# An antibody Fv against a TusA family sulfurtransferase

The starting design was an antibody Fv lying across the strands of a sulfurtransferase TusA family protein from a Tissierellia bacterium. Every structure and binding outcome here was computed rather than measured.

Target sequence: MMEVDVRGLSCPEPVMQVAAAIRSGAEEIVVLLSEAHSVANVKNYAIEHGYRVREATKGFDYLLTLEK

Starting design: VH: EVQLQESGPGLVKPSQSLSLTCTVTGYSSSRLYDWNWLRQLPGNKLEWMGYIFYDGNTNYNPSLKRRISITRDTSKNQFFLQLNSVTTEDTATYYCAREDLRLLGAMDYWGQGTSVTVSS VL: DIQMTQTTSSLSASLGDRVTISCRASQDISGQLNWYQQKPDGTVKLLIYYGDSLESGVPSRFSGSGSGTDYSLTISNLDQDDIATYFCQQSSSSPYTFGGGTKLEIK

In silico complex, binder last:
């Protein structure tokens, strides 16, 4: 289980941090994001790398759970 | 096994402040949790009051306006509710609960509840 | 605020029965719907999260379904331990809101 908090970060940093978590071999990843554009990019990246993605809102932020 | 326990006075006079403590045992210092306060009003009416997130940010129910404050002491595994200017309408059973971000924000552990009466 | 409606406030069923409890949101909550069991002593447990995901340690005779605004909790093979009030709750938008509860009695 790994948590990735990329709130307030600009493209491409959110995808880069998720990519690093995936490369570390994490099977479950929780991602906190502040922008819808980042959600779409992270979701697409995770799906391309074999993760199931669930999306939720969290106040004004977004949550993704990535599960292999 | 995570356990939450509410504590505080069961009787508060109108216009005073209600202060409750939630003590967490079995807690790990994970960035995966929000710490919530809720209450159950007469008629089984559950009301979410607010939470404090691992980063110290809070989110409050607008219905409580500026009467509510949630704080925490991570060194003691405790978080706190303060509700100011109470009226008899604040009589309820109060719960604390852990919200797990891995479960997409569901509250997976609740305290047993503590009854608070606001009366003259 | 998103209103959560449980139109059935109480129901009575027999041991071994299958019951379905409905919950409706006033707007689309995109599956961000949780189900809780409150026992008569006030103890609350999470049963289902994210619409249909079973919480660890909850018997598989509990199941959740639905999407958009309409959600259901199904309890199969009713057991004496299922005497409780069941609440739905949305976490899609602040403030989090709960349904009015459905009290289940076993006759």
């Amino acid at each position: 289980m790994m948590e990735v908090d990329v709130r307030g970060l600009s493209c491409p940093e959110p995808v880069m941090q998720v990519a690093a978590a995936i490369r570390s071999g994490a099977e479950e990843i929780v991602v906190l994001l502040s922008e819808a554009h980042s959600v779409a990019n992270v979701k697409n990246y995770a799906i391309e790398h074999g993760y199931r993605v669930r999306e939720a809102t969290k106040g004004f932020d977004y949550l993704l759970t990535l599960e292999k | 096994e995570v356990q939450l326990q509410e504590s505080g006075p069961g009787l508060v006079k109108p216009s005073q402040s209600l202060s409750l403590t939630c003590t967490v045992t079995g807690y790990s210092s994970s960035r995966l949790y929000d710490w919530n306060w809720l209450r159950q009003l007469p008629g089984n009416k559950l009301e979410w009051m607010g939470y404090i997130f691992y980063d110290g940010n809070t989110n409050y129910n607008p219905s409580l306006k500026r009467r509510i404050s949630i704080t925490r002491d991570t060194s003691k595994n405790q978080f706190f509710l303060q509700l100011n200017s109470v009226t008899t309408e604040d009589t309820a059973t109060y719960y604390c609960a852990r919200e797990d971000l891995r479960l997409l924000g569901a509250m997976d552990y609740w305290g047993q509840g503590t009854s608070v009466t606001v009366s003259s | 605020d998103i209103q959560m409606t449980q139109t059935t406030s109480s129901l009575s069923a027999s041991l071994g029965d299958r019951v379905t409890i409905s919950c409706r949101a006033s707007q689309d909550i995109s599956g961000q719907l949780n189900w809780y069991q409150q026992k008569p002593d006030g103890t609350v447990k999470l049963l289902i999260y994210y619409g249909d995901s079973l919480e660890s340690g909850v018997p598989s005779r509990f199941s959740g379904s639905g999407s958009g605004t309409d959600y259901s909790l199904t309890i199969s093979n009713l057991d004496q331990d299922d005497i409780a009030t069941y609440f739905c709750q949305q976490s899609s938008s602040s403030p989090y809101t709960f349904g009015g509860g459905t009290k289940l009695e076993i006759k």

With each chain numbered sequentially, the heavy-chain loops covered target E3, D5, R7, V30, L32 and L63, while the light-chain loops followed target R54 to T57. Both chains reached target K58.

## Around target T57 and K58

The first design combined heavy-chain D34Q + light-chain Q32W. D34 had formed a salt bridge with target K58, while Q32 had packed on target A56 and hydrogen-bonded to T57. Predicted binding went down sharply. No reliable pose emerged, so neither the lost charge nor the added bulk could be singled out.

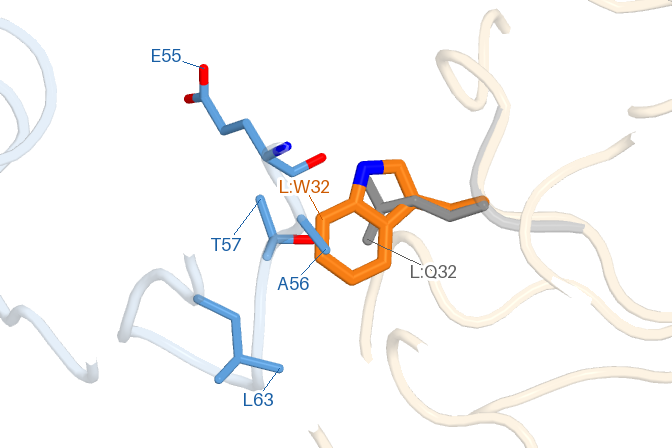
Light-chain Q32W overlaid on the earlier pose near target E55, A56, T57 and L63, with the old side chain gray, the new one orange and target residues blue. Only one of the repeated predictions is pictured each time, with dashes for its possible hydrogen bonds; only those that persist from model to model count as bonds in the text.

Heavy-chain G105N changed a CDR-H3 glycine with no steady target contact. When it was introduced, modelled binding improved, and this design became the current lead. The asparagine hydrogen-bonded to the backbone of target T57, and heavy-chain S30 gained a bond to target E3. These gains apparently outweighed lost contacts with target K58 from heavy-chain Y51 and E99 and light-chain Y96.

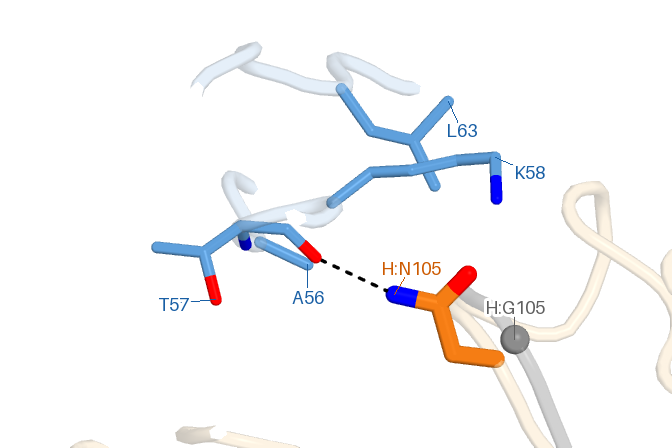
Heavy-chain G105N beside target A56, T57, K58 and L63.

## The edges of the site

Heavy-chain Y54V replaced a CDR-H2 tyrosine that hydrogen-bonded to target D5. The computed result was weaker binding. Valine made no steady contact, probably because it lacks both the reach and the hydroxyl needed to meet the aspartate.

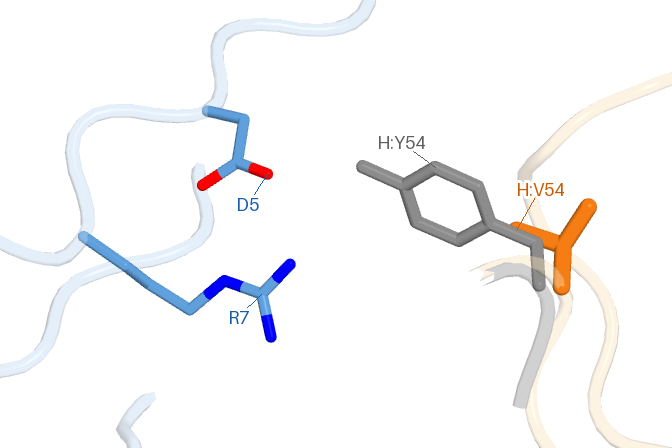
Heavy-chain Y54V near target D5 and R7.

Light-chain S53W replaced a CDR-L2 serine hydrogen-bonded to target R54. It severely compromised predicted affinity. The tryptophan packed on target E28, R54, T65 and E67, but heavy-chain contacts with target E3, V30 and K58 were lost, and heavy-chain R31 came close to the like-charged target R7. The bulky ring may have bought local contact at the expense of the overall fit.

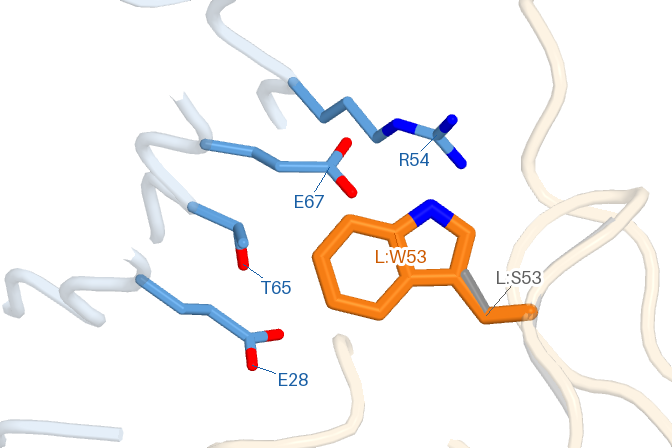
Light-chain S53W with target E28, R54, T65 and E67, the old binder overlaid on the new pose.

## The sheet face and its neighboring loop

Next came heavy-chain L32F + D34S in CDR-H1. The leucine had packed on target E3 and V30, and the aspartate had paired with target K58. The models indicated that binding would probably be improved, and both substitutions joined the current lead.

F32 spread across target E3, V4, D5, V30 and L32, and its backbone hydrogen-bonded to E3, as did that of heavy-chain R31. S34 hydrogen-bonded to target K58, which regained its salt bridge with heavy-chain E99. A broad ring plausibly suited the flat sheet while serine kept the lysine supplied with a polar partner, but the credit could not be divided.

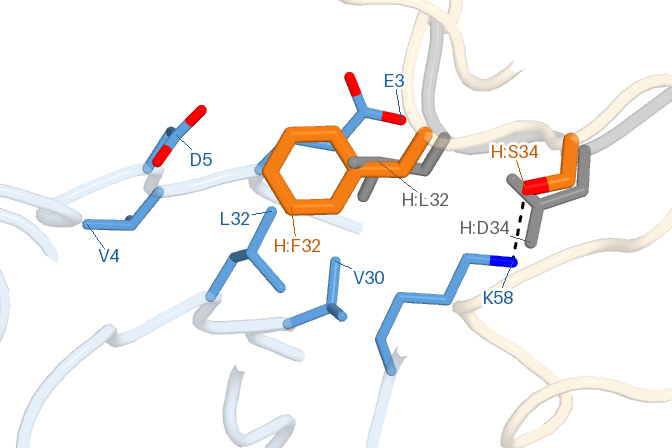
Heavy-chain L32F + D34S with target E3, V4, D5, V30, L32 and K58.

Light-chain S94L altered a CDR-L3 serine that had no steady contact. With it swapped in, the Fv ended up a stronger predicted binder, and the substitution was carried forward. Leucine packed on target G59, and heavy-chain R102 gained a salt bridge with target E28. Glycine leaves its backbone exposed, which probably gave the leucine a surface to rest on.

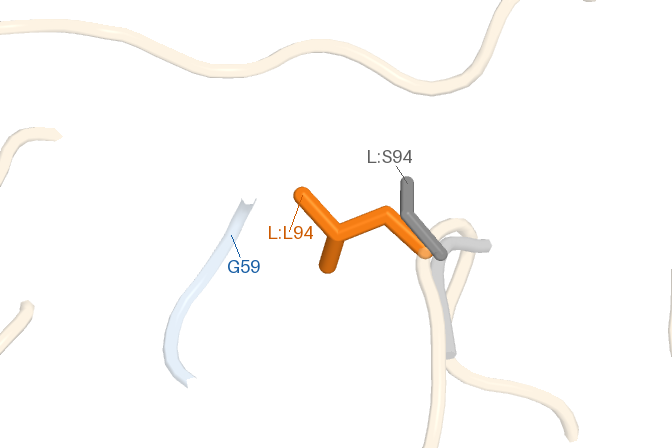
Light-chain S94L beside target G59.

Heavy-chain L101I changed a CDR-H3 leucine packed on target L32, K58 and L63. Predicted binding went down. Isoleucine kept those contacts and added target V30, but heavy-chain F32 lost V30 and heavy-chain R31 lost its bonds to target E3. Branching closer to the backbone may have crowded the neighboring CDR-H1.

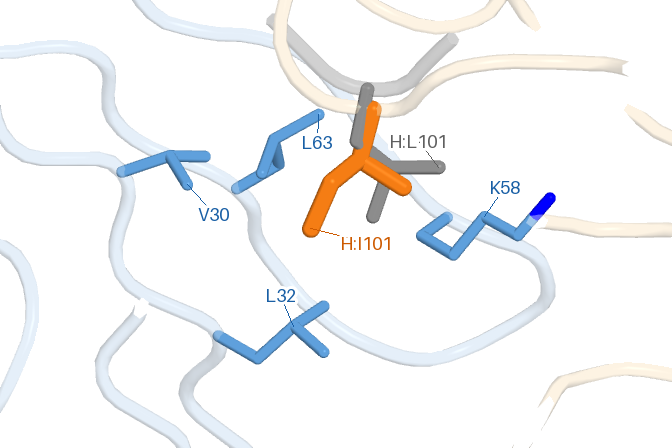
Heavy-chain L101I among target V30, L32, K58 and L63.

Heavy-chain R102I + light-chain Y50L followed. R102 had packed on target M1, E28 and V30 and formed a salt bridge with E28, while Y50 had packed on target R54 and hydrogen-bonded to the E55 backbone. Modelled binding declined steeply. I102 kept only V30, and L50 only R54. Each shorter, greasy side chain had given up a polar interaction, so either or both could have been responsible.

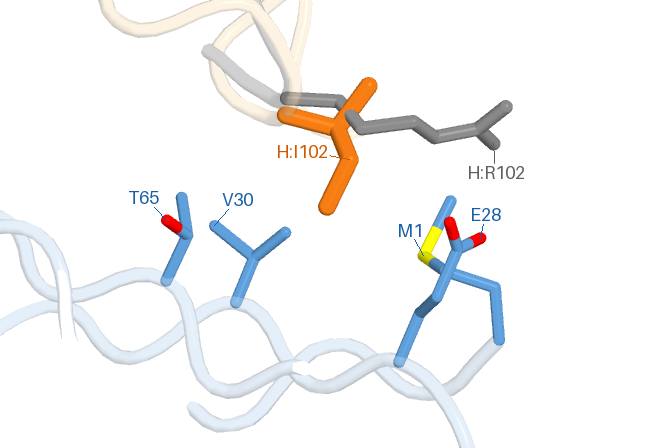
Heavy-chain R102I near target M1, E28, V30 and T65.

## Along target A56 to G59

Heavy-chain Y51S removed a CDR-H2 ring that packed on target K58. Far weaker binding was computed, and the Fv found no convincing pose. The ring had probably supported the lysine's long hydrocarbon stem, a job for which serine is too small.

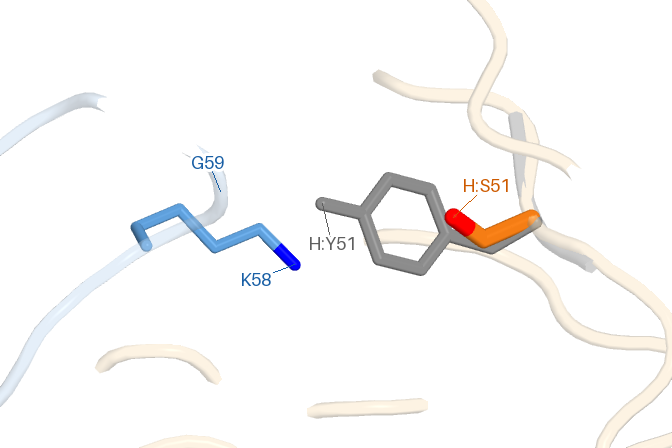
Heavy-chain Y51S overlaid on the earlier pose near target K58 and G59.

Light-chain Q32I replaced the CDR-L1 glutamine that packed on target A56 and hydrogen-bonded to the T57 backbone. It badly compromised predicted affinity. Isoleucine still touched A56 but could not make the hydrogen bond. Light-chain Y50 also lost its bond to target E55, and light-chain L94 left target G59. The glutamine's amide seemed to help hold the light chain along this strand, consistent with the earlier design containing Q32W.

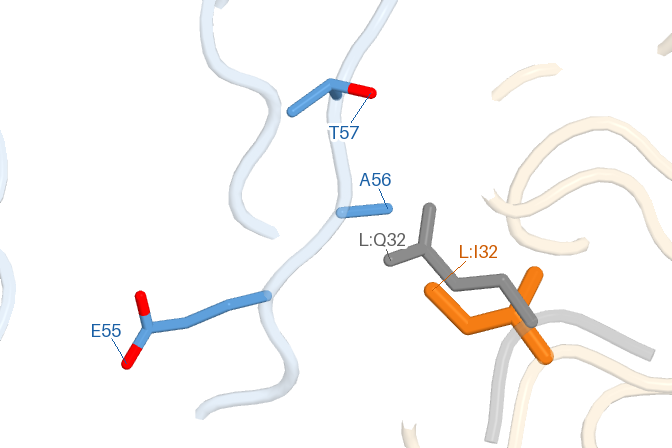
Light-chain Q32I beside target E55, A56 and T57.

The next design was heavy-chain S29G + light-chain S92G. S29 had no steady contact, whereas S92 hydrogen-bonded to target T57 through its own backbone. By prediction, binding would be heavily compromised. Neither glycine held a steady contact, heavy-chain R31 and F32 lost their bonds to target E3, and R31 moved toward target D5 and R7. Extra flexibility may have unsettled the loops, though this design alone could not show which glycine mattered.

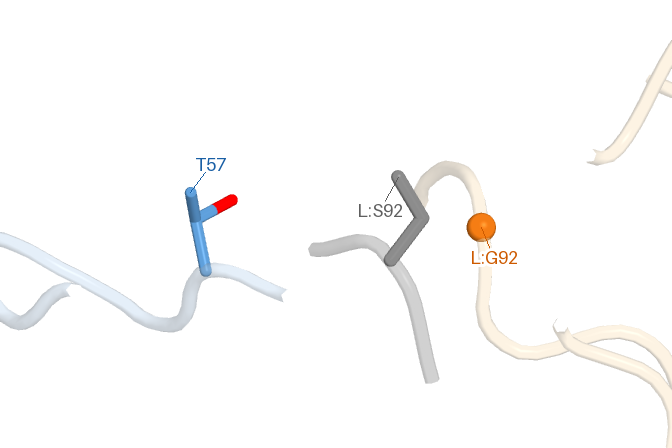
Light-chain S92G near target T57.

Heavy-chain Y51R + F53W changed neighboring CDR-H2 aromatics. Both had packed on target K58, and F53 also on target L32. The Fv ended up a much weaker predicted binder, with no dependable pose. Arginine might have repelled the lysine, and tryptophan might have been too large, but their effects were not separated.

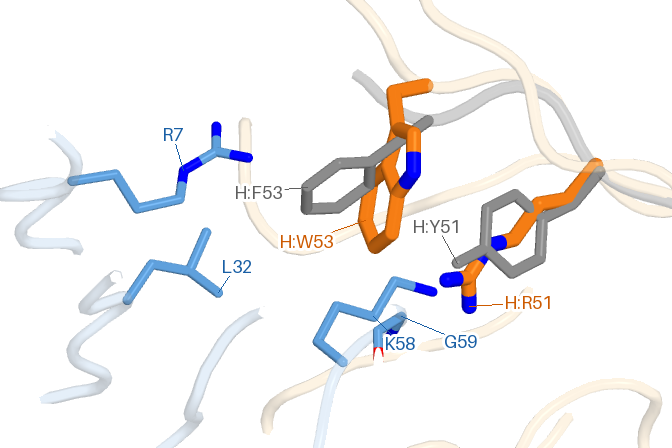
Heavy-chain Y51R + F53W overlaid on the earlier pose near target R7, L32, K58 and G59.

## The light-chain rim and the K58 pocket

Light-chain E55H + S93G involved a glutamate with no steady contact and a serine that only grazed target T57. Predicted binding stayed about where it was, and the current lead was kept. Neither new residue engaged the target, which probably explained the tolerance, although heavy-chain R31 lost its salt bridge with target E3.

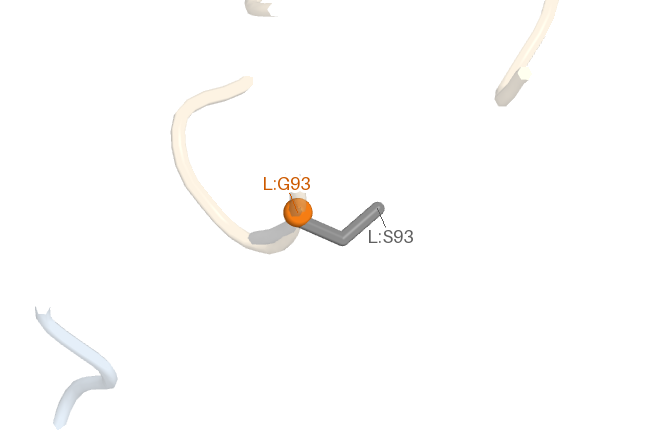
Light-chain S93G, with no target residue close enough to be drawn.

Heavy-chain S34A removed the hydroxyl that hydrogen-bonded to target K58. Modelled binding declined sharply. Alanine still packed on the lysine, but the pose shifted, and heavy-chain R31 and F32 lost their bonds to target E3 as R31 approached target R7. Since aspartate and serine had both supported the original pose, position 34 appeared to need an oxygen well placed for the lysine's charged tip. Glutamine, tried only alongside light-chain Q32W, could not be judged separately.

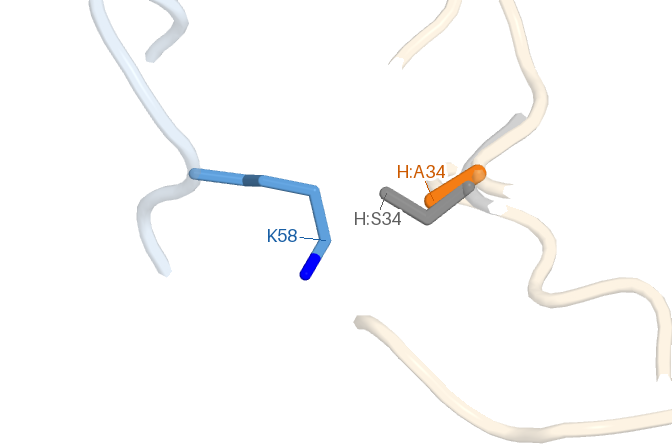
Heavy-chain S34A beside target K58, the old binder overlaid on the new pose.

Light-chain S92G + P95A revisited the serine whose backbone bonded to target T57 and changed a proline with no steady contact. Computed binding was essentially unaltered, so the current lead stayed. G92 kept the backbone bond, which needs no side chain. Light-chain Y96 gained a hydrogen bond to target K58, while heavy-chain R31 lost its salt bridge with target E3. This cast suspicion on heavy-chain S29G, or its pairing with S92G, for the earlier drop, although P95A might have compensated here.

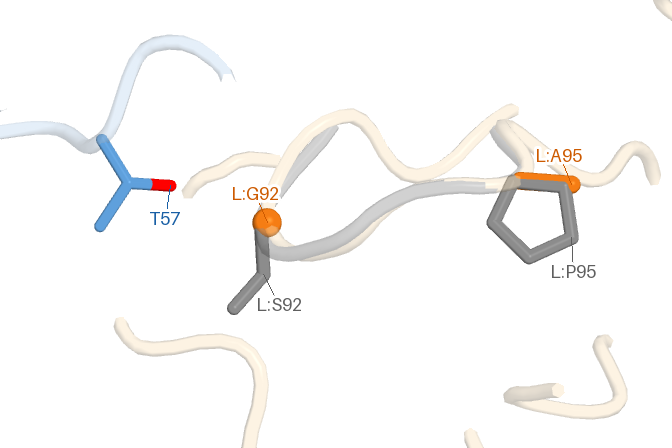
Light-chain S92G + P95A near target T57.

## What the target wants from a binder

The best design carried heavy-chain L32F + D34S + G105N and light-chain S94L. It had a confidently modelled interface and was predicted to bind far better than the start.

Final design: VH: EVQLQESGPGLVKPSQSLSLTCTVTGYSSSRFYSWNWLRQLPGNKLEWMGYIFYDGNTNYNPSLKRRISITRDTSKNQFFLQLNSVTTEDTATYYCAREDLRLLNAMDYWGQGTSVTVSS VL: DIQMTQTTSSLSASLGDRVTISCRASQDISGQLNWYQQKPDGTVKLLIYYGDSLESGVPSRFSGSGSGTDYSLTISNLDQDDIATYFCQQSSSLPYTFGGGTKLEIK

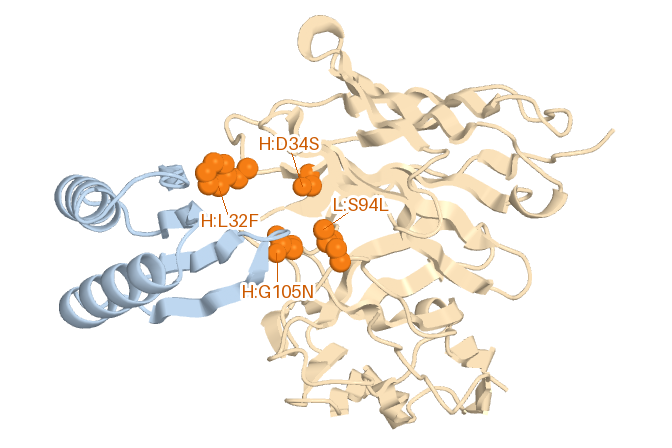
The whole final complex, with the target pale blue, the binder pale orange and side chains that differ from the start as orange spheres.

The predictions favored enclosing target K58, with a small polar side chain at heavy-chain 34, the acid at heavy-chain 99 and aromatic packing from heavy-chain Y51 and F53. On the sheet face around target V30, L32 and L63, they favored phenylalanine at heavy-chain 32, tested together with S34, and leucine over isoleucine at heavy-chain 101. The backbone of target T57 was best served by amides at heavy-chain 105 and light-chain 32, and target G59 by leucine at light-chain 94.

At the edges, the favored design kept heavy-chain R31 on target E3, Y54 on D5 and R102 on E28, with light-chain Y50 and S53 beside target R54. The models argued against trading hydrogen-bonding side chains for purely hydrophobic ones, putting a bulky ring at light-chain 53, shrinking heavy-chain 51 and, less certainly, loosening CDR-H1 with glycine.